# Reshaping a nanobody against an anti-anti-sigma factor

The surface this nanobody covers is a stretch of β-strands and their flanking loops on an anti-anti-sigma factor from Saccharopolyspora.

Target sequence: MVSNADSPGPVPPQRGGSRRAPGPAPGALRVRVFQPGEGVVVVQVEGELDLAARNLLTGPLNEQLEAAVTVLVLDLSHVTFINSEGAAALVEARRLAEGRRTELVLVSSRAVDRLLRLLELTGRFNYAAREESSAR

Starting nanobody (VHH, 119 residues): QVQLVESGGGLVQAGGSLRLSCAASGIISSILLMGWYRQAPGKERELVAGIVMLSSVTYYADSVKGRFTISRDNAKNTVYLQMNSLKPEDTAVYYCAAYNRFELDYKYWGQGTQVTVSS

Predicted complex (target, then binder):
Amino acid sequence: MVSNADSPGPVPPQRGGSRRAPGPAPGALRVRVFQPGEGVVVVQVEGELDLAARNLLTGPLNEQLEAAVTVLVLDLSHVTFINSEGAAALVEARRLAEGRRTELVLVSSRAVDRLLRLLELTGRFNYAAREESSAR
Amino acid sequence: QVQLVESGGGLVQAGGSLRLSCAASGIISSILLMGWYRQAPGKERELVAGIVMLSSVTYYADSVKGRFTISRDNAKNTVYLQMNSLKPEDTAVYYCAAYNRFELDYKYWGQGTQVTVSS
Repeated sequence: MVSNADSPGPVPPQRGGSRRAPGPAPGALRVRVFQPGEGVVVVQVEGELDLAARNLLTGPLNEQLEAAVTVLVLDLSHVTFINSEGAAALVEARRLAEGRRTELVLVSSRAVDRLLRLLELTGRFNYAAREESSAR
Repeated sequence: QVQLVESGGGLVQAGGSLRLSCAASGIISSILLMGWYRQAPGKERELVAGIVMLSSVTYYADSVKGRFTISRDNAKNTVYLQMNSLKPEDTAVYYCAAYNRFELDYKYWGQGTQVTVSS
């Protein structure tokens, strides 16, 4: 059981000032869900978190929150861009989690941290593992 | 990879306490979750308690809430399970597990430590 070939860089390159050259779907949102044990779920988000991506994220989050999980870890460490619609999705996720008595924990990235700070939302969330991946 | 070494198991009378330790080594920077699972004879392995690394967020199985406390020492990369008010039903092999965020469908496991609670 080797996962090394599947790691062509779990941290995608930063988006440049111009459109990215062809390659792995740049900017495309990917959402992955796994459950380490009953009551605990991790939702990993990769790419750009904007209005279109908000729709792709809402379904998986609602499914997990309706399953009565105790802890939901929202791993945003691979999010390379976020706008105000993306931030609104995070605020809504927090609101839903509070209503379900689910502890929501964010694993952030540089892009997410910067936007939440700009919008004065940093204090609205619990954070884990501020990995160096968001800074590099 | 990650190696996990448990210690602290043993035989204890009902109402007593034990403290389990799990030391993590190897490539530990990507560990997202660490915790404890247990497996009693004839039963499936079940979650006991866990902690989201580098945060204050912990979670517990209902059967141990109020009696067990999970904690960590980041300087030693060690997670502890303090087990108080032990009951015969807590008898099991206790396993430390670590969850790597890059290998979402895989957990690293220790070899397990036996806890036996006598009445």

All structures and binding outcomes here come from computed models of the complex, not from measurements. Residues are numbered sequentially along each chain, not by an antibody scheme. Each step makes replacements in the best design so far and is compared with it.

## 1. L33M, T58A and Y99E

Binder Leu33 (CDR1) and Tyr99 (CDR3) rest on target Pro36, Tyr99 also meets target Phe34, and binder Thr58 (CDR2) grazes target Val71. Are these replacements a predicted gain or loss for binding?

A large predicted loss, and they are dropped. The variant cannot be placed reliably, so contacts offer no explanation, though a charged glutamate beside nonpolar residues may be costly.

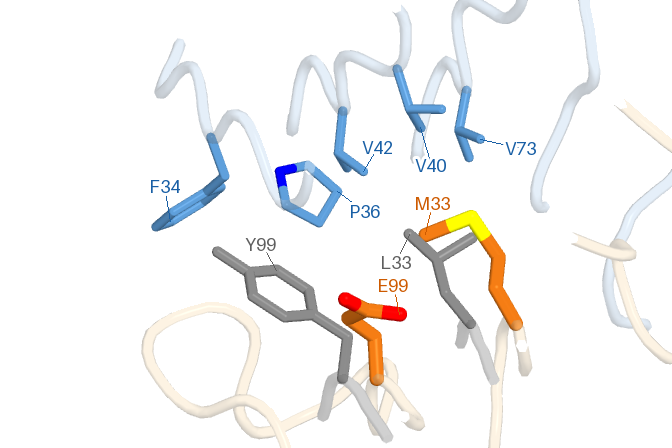
L33M and Y99E near target Phe34, Pro36 and Val42, with old side chains gray, new ones orange and target residues blue. Throughout, dashed lines are the polar contacts of just the one model drawn; the text counts only contacts that most of the models share.

## 2. Y99M and D105E

In CDR3, Tyr99 lies against target Phe34 and Pro36, while Asp105 has no regular partner. If only improvements in predicted binding count, does this pair qualify?

It does not; predicted binding falls sharply. Met99 keeps both contacts and Glu105 finds none, but the binder moves. Its Tyr106 reaches target Pro36, while its Ser55 leaves target Ala128 and its Arg101 loses a backbone hydrogen bond to target Gln44, which may explain the drop.

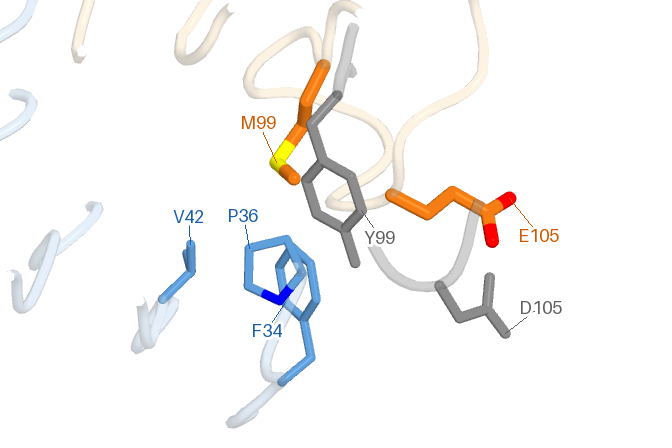
Y99M and D105E with target Phe34, Pro36 and Val42.

## 3. L33F, L54G and K107L

Binder Leu33 touches target Pro36, Leu54 (CDR2) touches target Ala129, and Lys107 (CDR3) has no lasting contact. Which way does predicted affinity move?

Steeply upward, and all three are carried forward. Phe33 spans target Pro36 and Val40, Leu107 meets target Phe34, and Gly54 skims the target's Tyr127–Ala129 loop. As the binder resettles, its Leu47, Tyr59 and Tyr99 reach target Val40, Gly39 and Val42, respectively. Broader nonpolar coverage probably helps, though no single replacement can be credited.

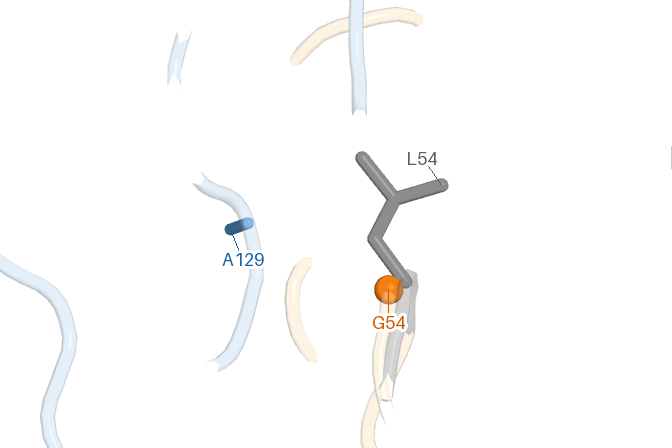
L54G beside target Ala129.

## 4. M34V and L104P

Binder Met34 (CDR1) makes no consistent contact, and Leu104 (CDR3) leans on target Arg32 and Phe34. Would you expect a gain or a loss?

A gain in modelled binding, and both replacements stay. Val34 has no partner either, and Pro104 keeps only target Arg32. The contacts do not explain the improvement.

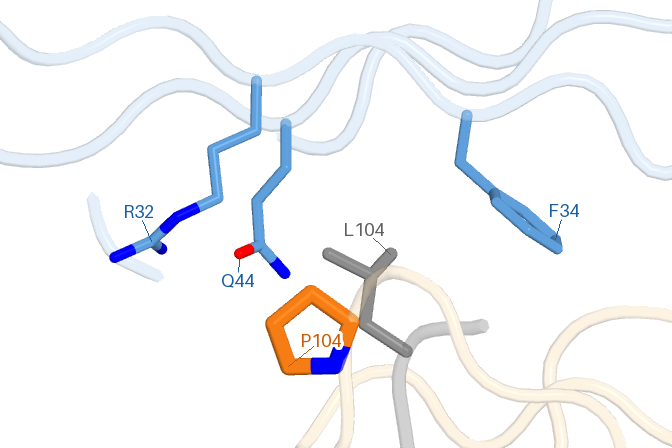
L104P with target Arg32, Phe34 and Gln44.

## 5. F33Y and S56P

Binder Phe33 covers target Pro36 and Val40, while Ser56 (CDR2) has no settled contact. Does this variant earn a place by improving predicted binding?

No; predicted binding is far weaker. Tyr33 touches the same residues from a shifted position, and Pro56 gains no partner. The added hydroxyl may suit this nonpolar spot poorly, or proline may strain CDR2.

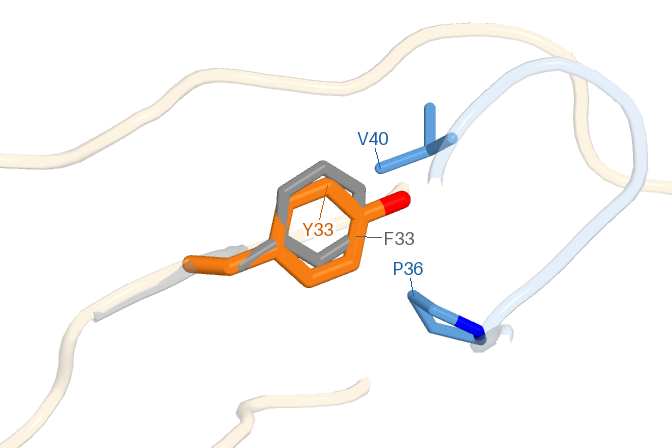
F33Y with target Pro36 and Val40, the old binder superimposed on the new pose.

## 6. L32S, Y59N and Y99S

Binder Leu32 (CDR1) sits on target Val73 and Val107, Tyr59 (CDR2) on target Gly39, Val40 and Thr70, and Tyr99 on target Phe34 and Val42. In which direction does computed affinity go?

Far downward, and the models settle on no convincing complex. Three smaller, polar side chains probably remove too much of the surface that covers the target's valines.

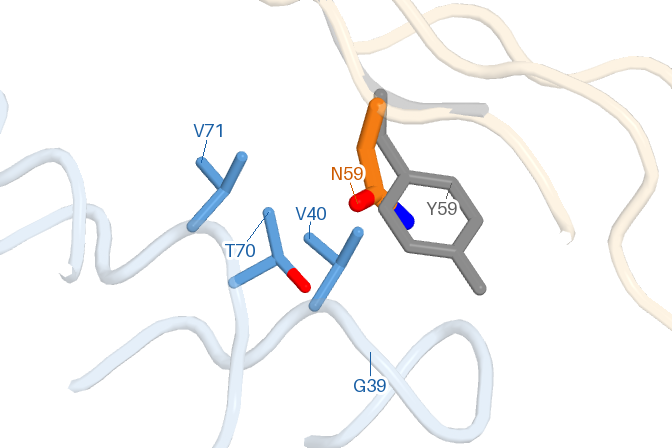
Y59N with target Gly39, Val40 and Thr70, the variant superimposed on the earlier pose.

## 7. S55T and R101P

Binder Ser55 (CDR2) brushes target Tyr127, Ala128 and Glu132, and the backbone of Arg101 (CDR3) hydrogen-bonds to target Gln44. Is this pair a gain or a loss?

A large predicted loss. Thr55 meets target Ala128, binder Tyr59 reaches target Glu38, and binder Tyr99 hydrogen-bonds to target Gln44. However, Pro101 only grazes target Gln44, Asp75 and His78, and binder Val52 leaves target Val73. Proline restricts the backbone and lacks an amide hydrogen, either of which could cost the original bond.

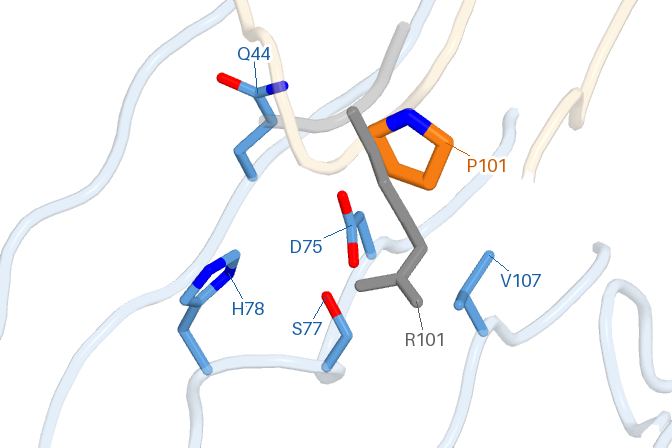
R101P with target Gln44, Asp75 and His78.

## 8. Y59F and L107I

Binder Tyr59 lies across target Gly39, Val40 and Thr70, and Leu107 against target Phe34. Do these conservative replacements qualify as an improvement?

They do not; modelled binding drops steeply. Phe59 keeps its neighbors, but Ile107 scarcely reaches target Phe34. The binder slides, its Pro104 gaining target Gln44 and its framework Tyr37 losing its packing against target Pro36. Either the missing hydroxyl or isoleucine's different branching could be responsible.

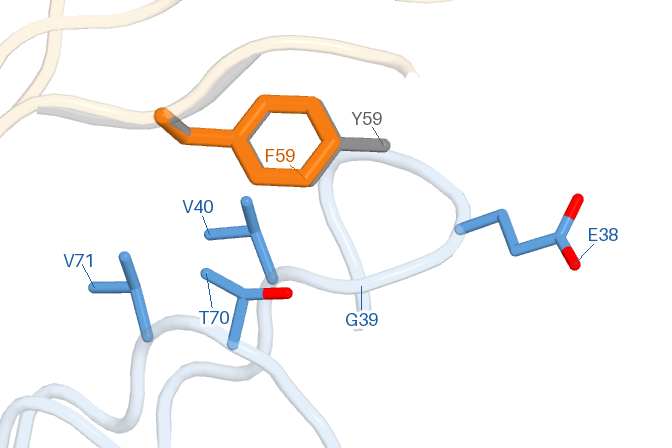
Y59F with target Glu38, Gly39, Val40 and Thr70, the old binder superimposed on the new pose.

## 9. Y99F and Y106H

In CDR3, Tyr99 contacts target Phe34 and Val42, and Tyr106 just brushes that phenylalanine. Where does predicted affinity head?

In neither direction, so the best design so far stands. Phe99 adds target Pro36, His106 has no stable contact, and binder Pro104 takes over from Leu107 on target Phe34. The hydroxyl at binder position 99 appears dispensable.

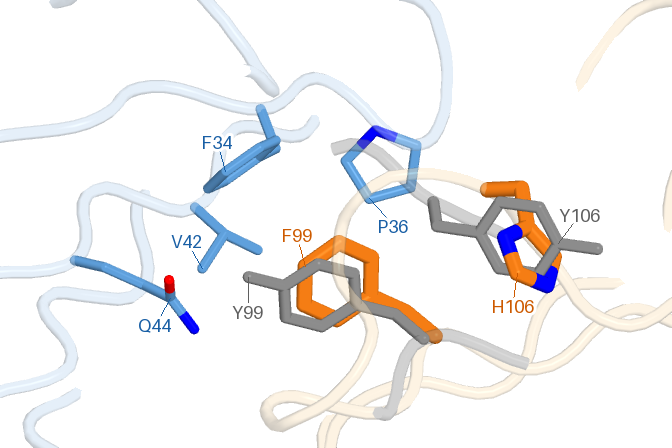
Y99F and Y106H with target Phe34, Pro36 and Val42.

## 10. V57R, Y59D and D105N

Binder Val57 (CDR2) nestles among target Val71, Glu103 and Val105. Binder Tyr59 covers target Gly39, Val40 and Thr70, and Asp105 touches target Phe34. Does binding stand to gain or lose?

It is predicted to lose heavily, with no dependable placement of the binder. Two new charges on a largely nonpolar patch are a plausible cause, since burying a charge strips away its water.

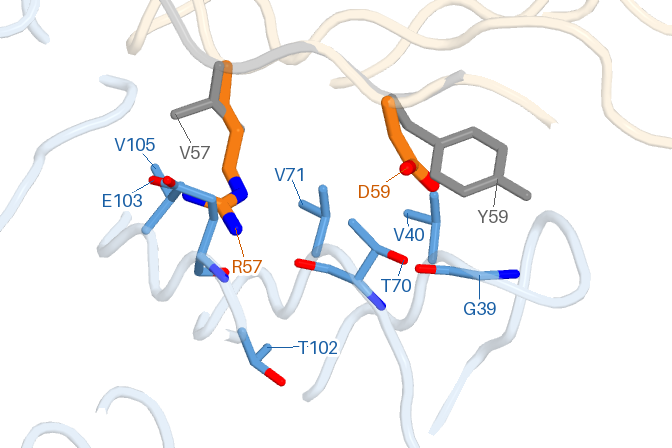
V57R and Y59D with target Val40, Val71, Glu103 and Val105, the variant superimposed on the earlier pose.

## 11. Y99M and P104L

Binder Tyr99 rests on target Phe34 and Val42, and Pro104 on target Arg32. Does this pair make the cut?

It does; predicted binding rises, and both are kept. Met99 touches target Pro36 and Val42, while Leu104 spans target Phe34, Val42 and Gln44. The repositioned binder gives up its Arg101 bond to target Gln44, its Phe102 contact with target His78 and its Leu107 contact with target Phe34.

Y99M is part of a loss in step 2, and P104L reverses part of step 4. Their value probably depends on the surrounding sequence, which here lets both side chains reach target Val42.

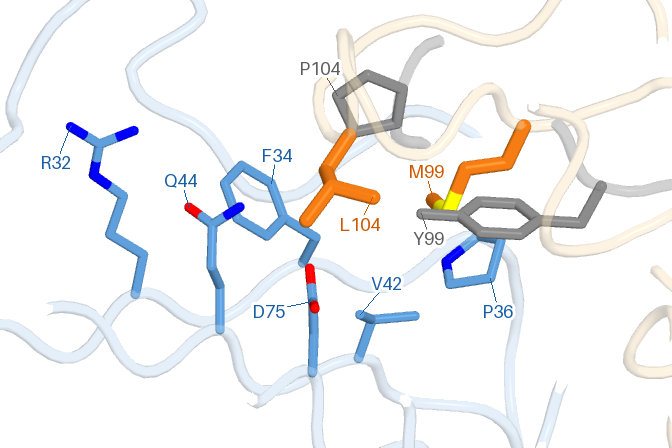
P104L and Y99M with target Phe34, Pro36, Val42 and Gln44.

## 12. R101L, D105E and Y106Q

Binder Arg101 now hydrogen-bonds to the backbone of target Ala129. Binder Asp105 forms a salt bridge with target Arg15 and touches target Phe34, while Tyr106 grazes target Val2. Which way does modelled affinity shift?

Hardly at all, and the replacements are not kept. In an adjusted pose, Leu101 meets target Val107, Glu105 retains only target Phe34, and Gln106 has no partner. New nonpolar contact may offset the lost polar bonds.

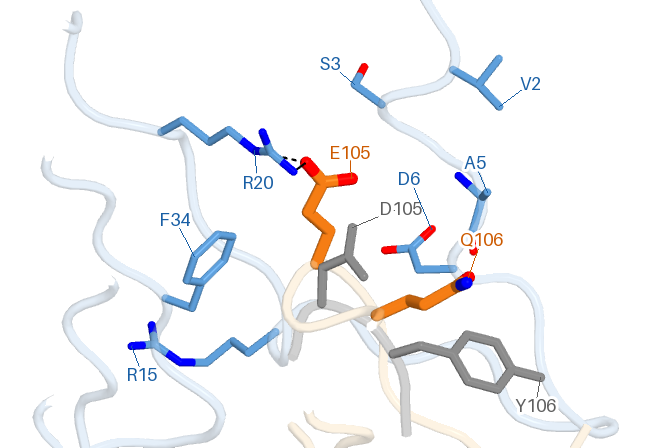
D105E and Y106Q with target Val2, Arg15 and Phe34.

## 13. S55Y, Y59A and L104M

Binder Ser55 skims target Val105, Tyr127 and Ala128. Binder Tyr59 covers target Gly39, Val40 and Thr70 and hydrogen-bonds to the backbone of target Glu38, while Leu104 spans target Phe34, Val42 and Gln44. Gain or loss, in your view?

A large predicted loss, with the binder docked differently. Tyr55 contacts target Val42, Val73, Asp75, Val107 and Arg130 and hydrogen-bonds to target Gln44 and Asp75. Ala59 touches only target Val71, and Met104 only target Phe34. One well-connected tyrosine apparently cannot make up for the arrangement lost.

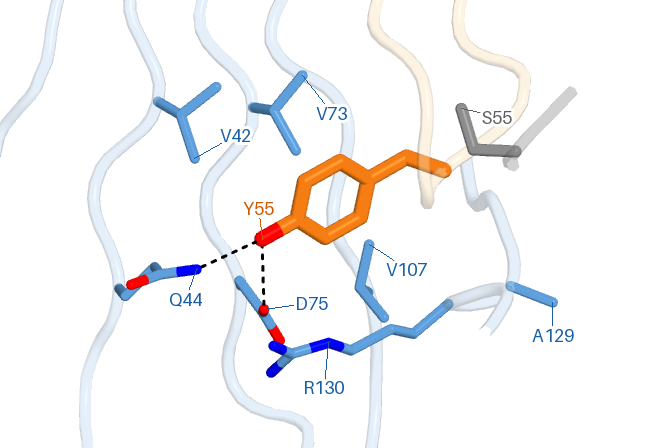
S55Y with target Val42, Gln44, Val73 and Asp75, the old binder superimposed on the new pose.

## 14. L104S and L107V

Binder Leu104 lies over target Phe34, Val42 and Gln44, and Leu107 lightly touches target Pro36. Do the smaller side chains qualify?

No; computed binding falls a long way. Ser104 hydrogen-bonds to target Arg32 and keeps target Phe34, while Val107 has no regular contact. The binder moves, bringing its Met99 to target Phe34 and its Phe102 to target His78. These additions seemingly fail to replace the leucines' nonpolar bulk in this setting.

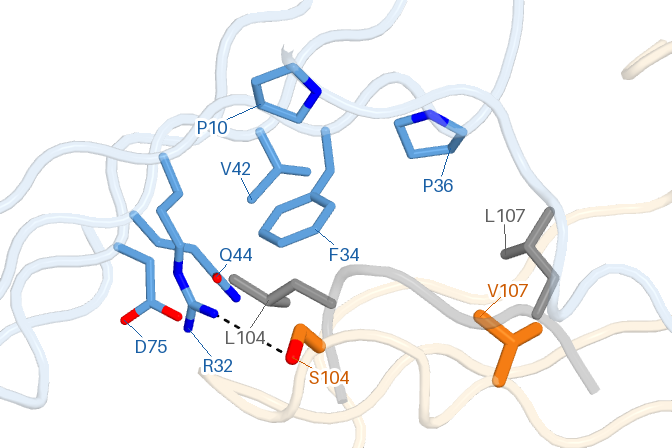
L104S and L107V with target Arg32, Phe34, Pro36 and Val42.

## 15. F102L and Y106F

In CDR3, Phe102 has no persistent contact and Tyr106 grazes target Val2. What direction do you predict for affinity?

Neither; predicted affinity is about unchanged, and the pair is dropped. Neither new side chain engages the target, which may be why they matter little, although the binder shifts and its Tyr59 leaves target Thr70.

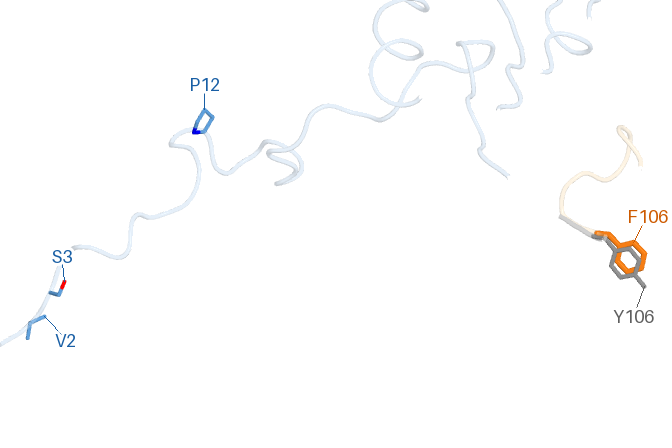
Y106F with target Val2, Ser3 and Pro12.

## What this target wants from a binder

The best design overall comes from step 11. It carries L33F, M34V, L54G, Y99M and K107L, has a confidently modelled interface, and is predicted to bind far better than the start.

Final sequence: QVQLVESGGGLVQAGGSLRLSCAASGIISSILFVGWYRQAPGKERELVAGIVMGSSVTYYADSVKGRFTISRDNAKNTVYLQMNSLKPEDTAVYYCAAMNRFELDYLYWGQGTQVTVSS

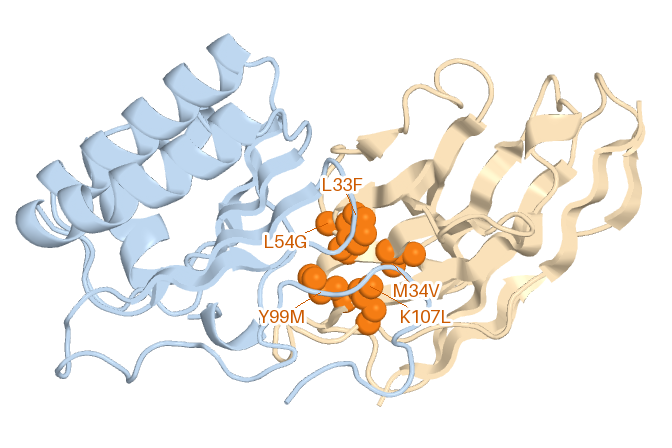
The final complex, with the target pale blue, the binder pale orange and side chains that differ from the start as orange spheres.

The predictions favor broad nonpolar coverage. In CDR1, Leu32 covers target Val42 and Val73, and Phe33 covers target Pro36 and Val40, supported by framework Tyr37 and Leu47. In CDR2, Val52 and Val57 cover target Val73, Val71 and Val105. Binder Tyr59 supplies both a ring and a hydrogen bond to the target's Glu38–Val40 stretch, and the backbone of binder Met53 pairs with that of target Ala129.

In CDR3, the models favor Met99 with Leu104 over target Phe34, Pro36 and Val42, although an aromatic residue at 99 also serves alongside Pro104. Binder positions 102 and 106 look tolerant, and the polar bonds of binder Arg101 and Asp105 appear replaceable.

The predictions disfavor charged or small polar residues at binder positions 32, 57, 59 and 99, as well as Tyr33, Ser104, proline at 56 or 101, and even phenylalanine in place of Tyr59. Each of these appears only alongside other replacements, so its individual cost remains an inference.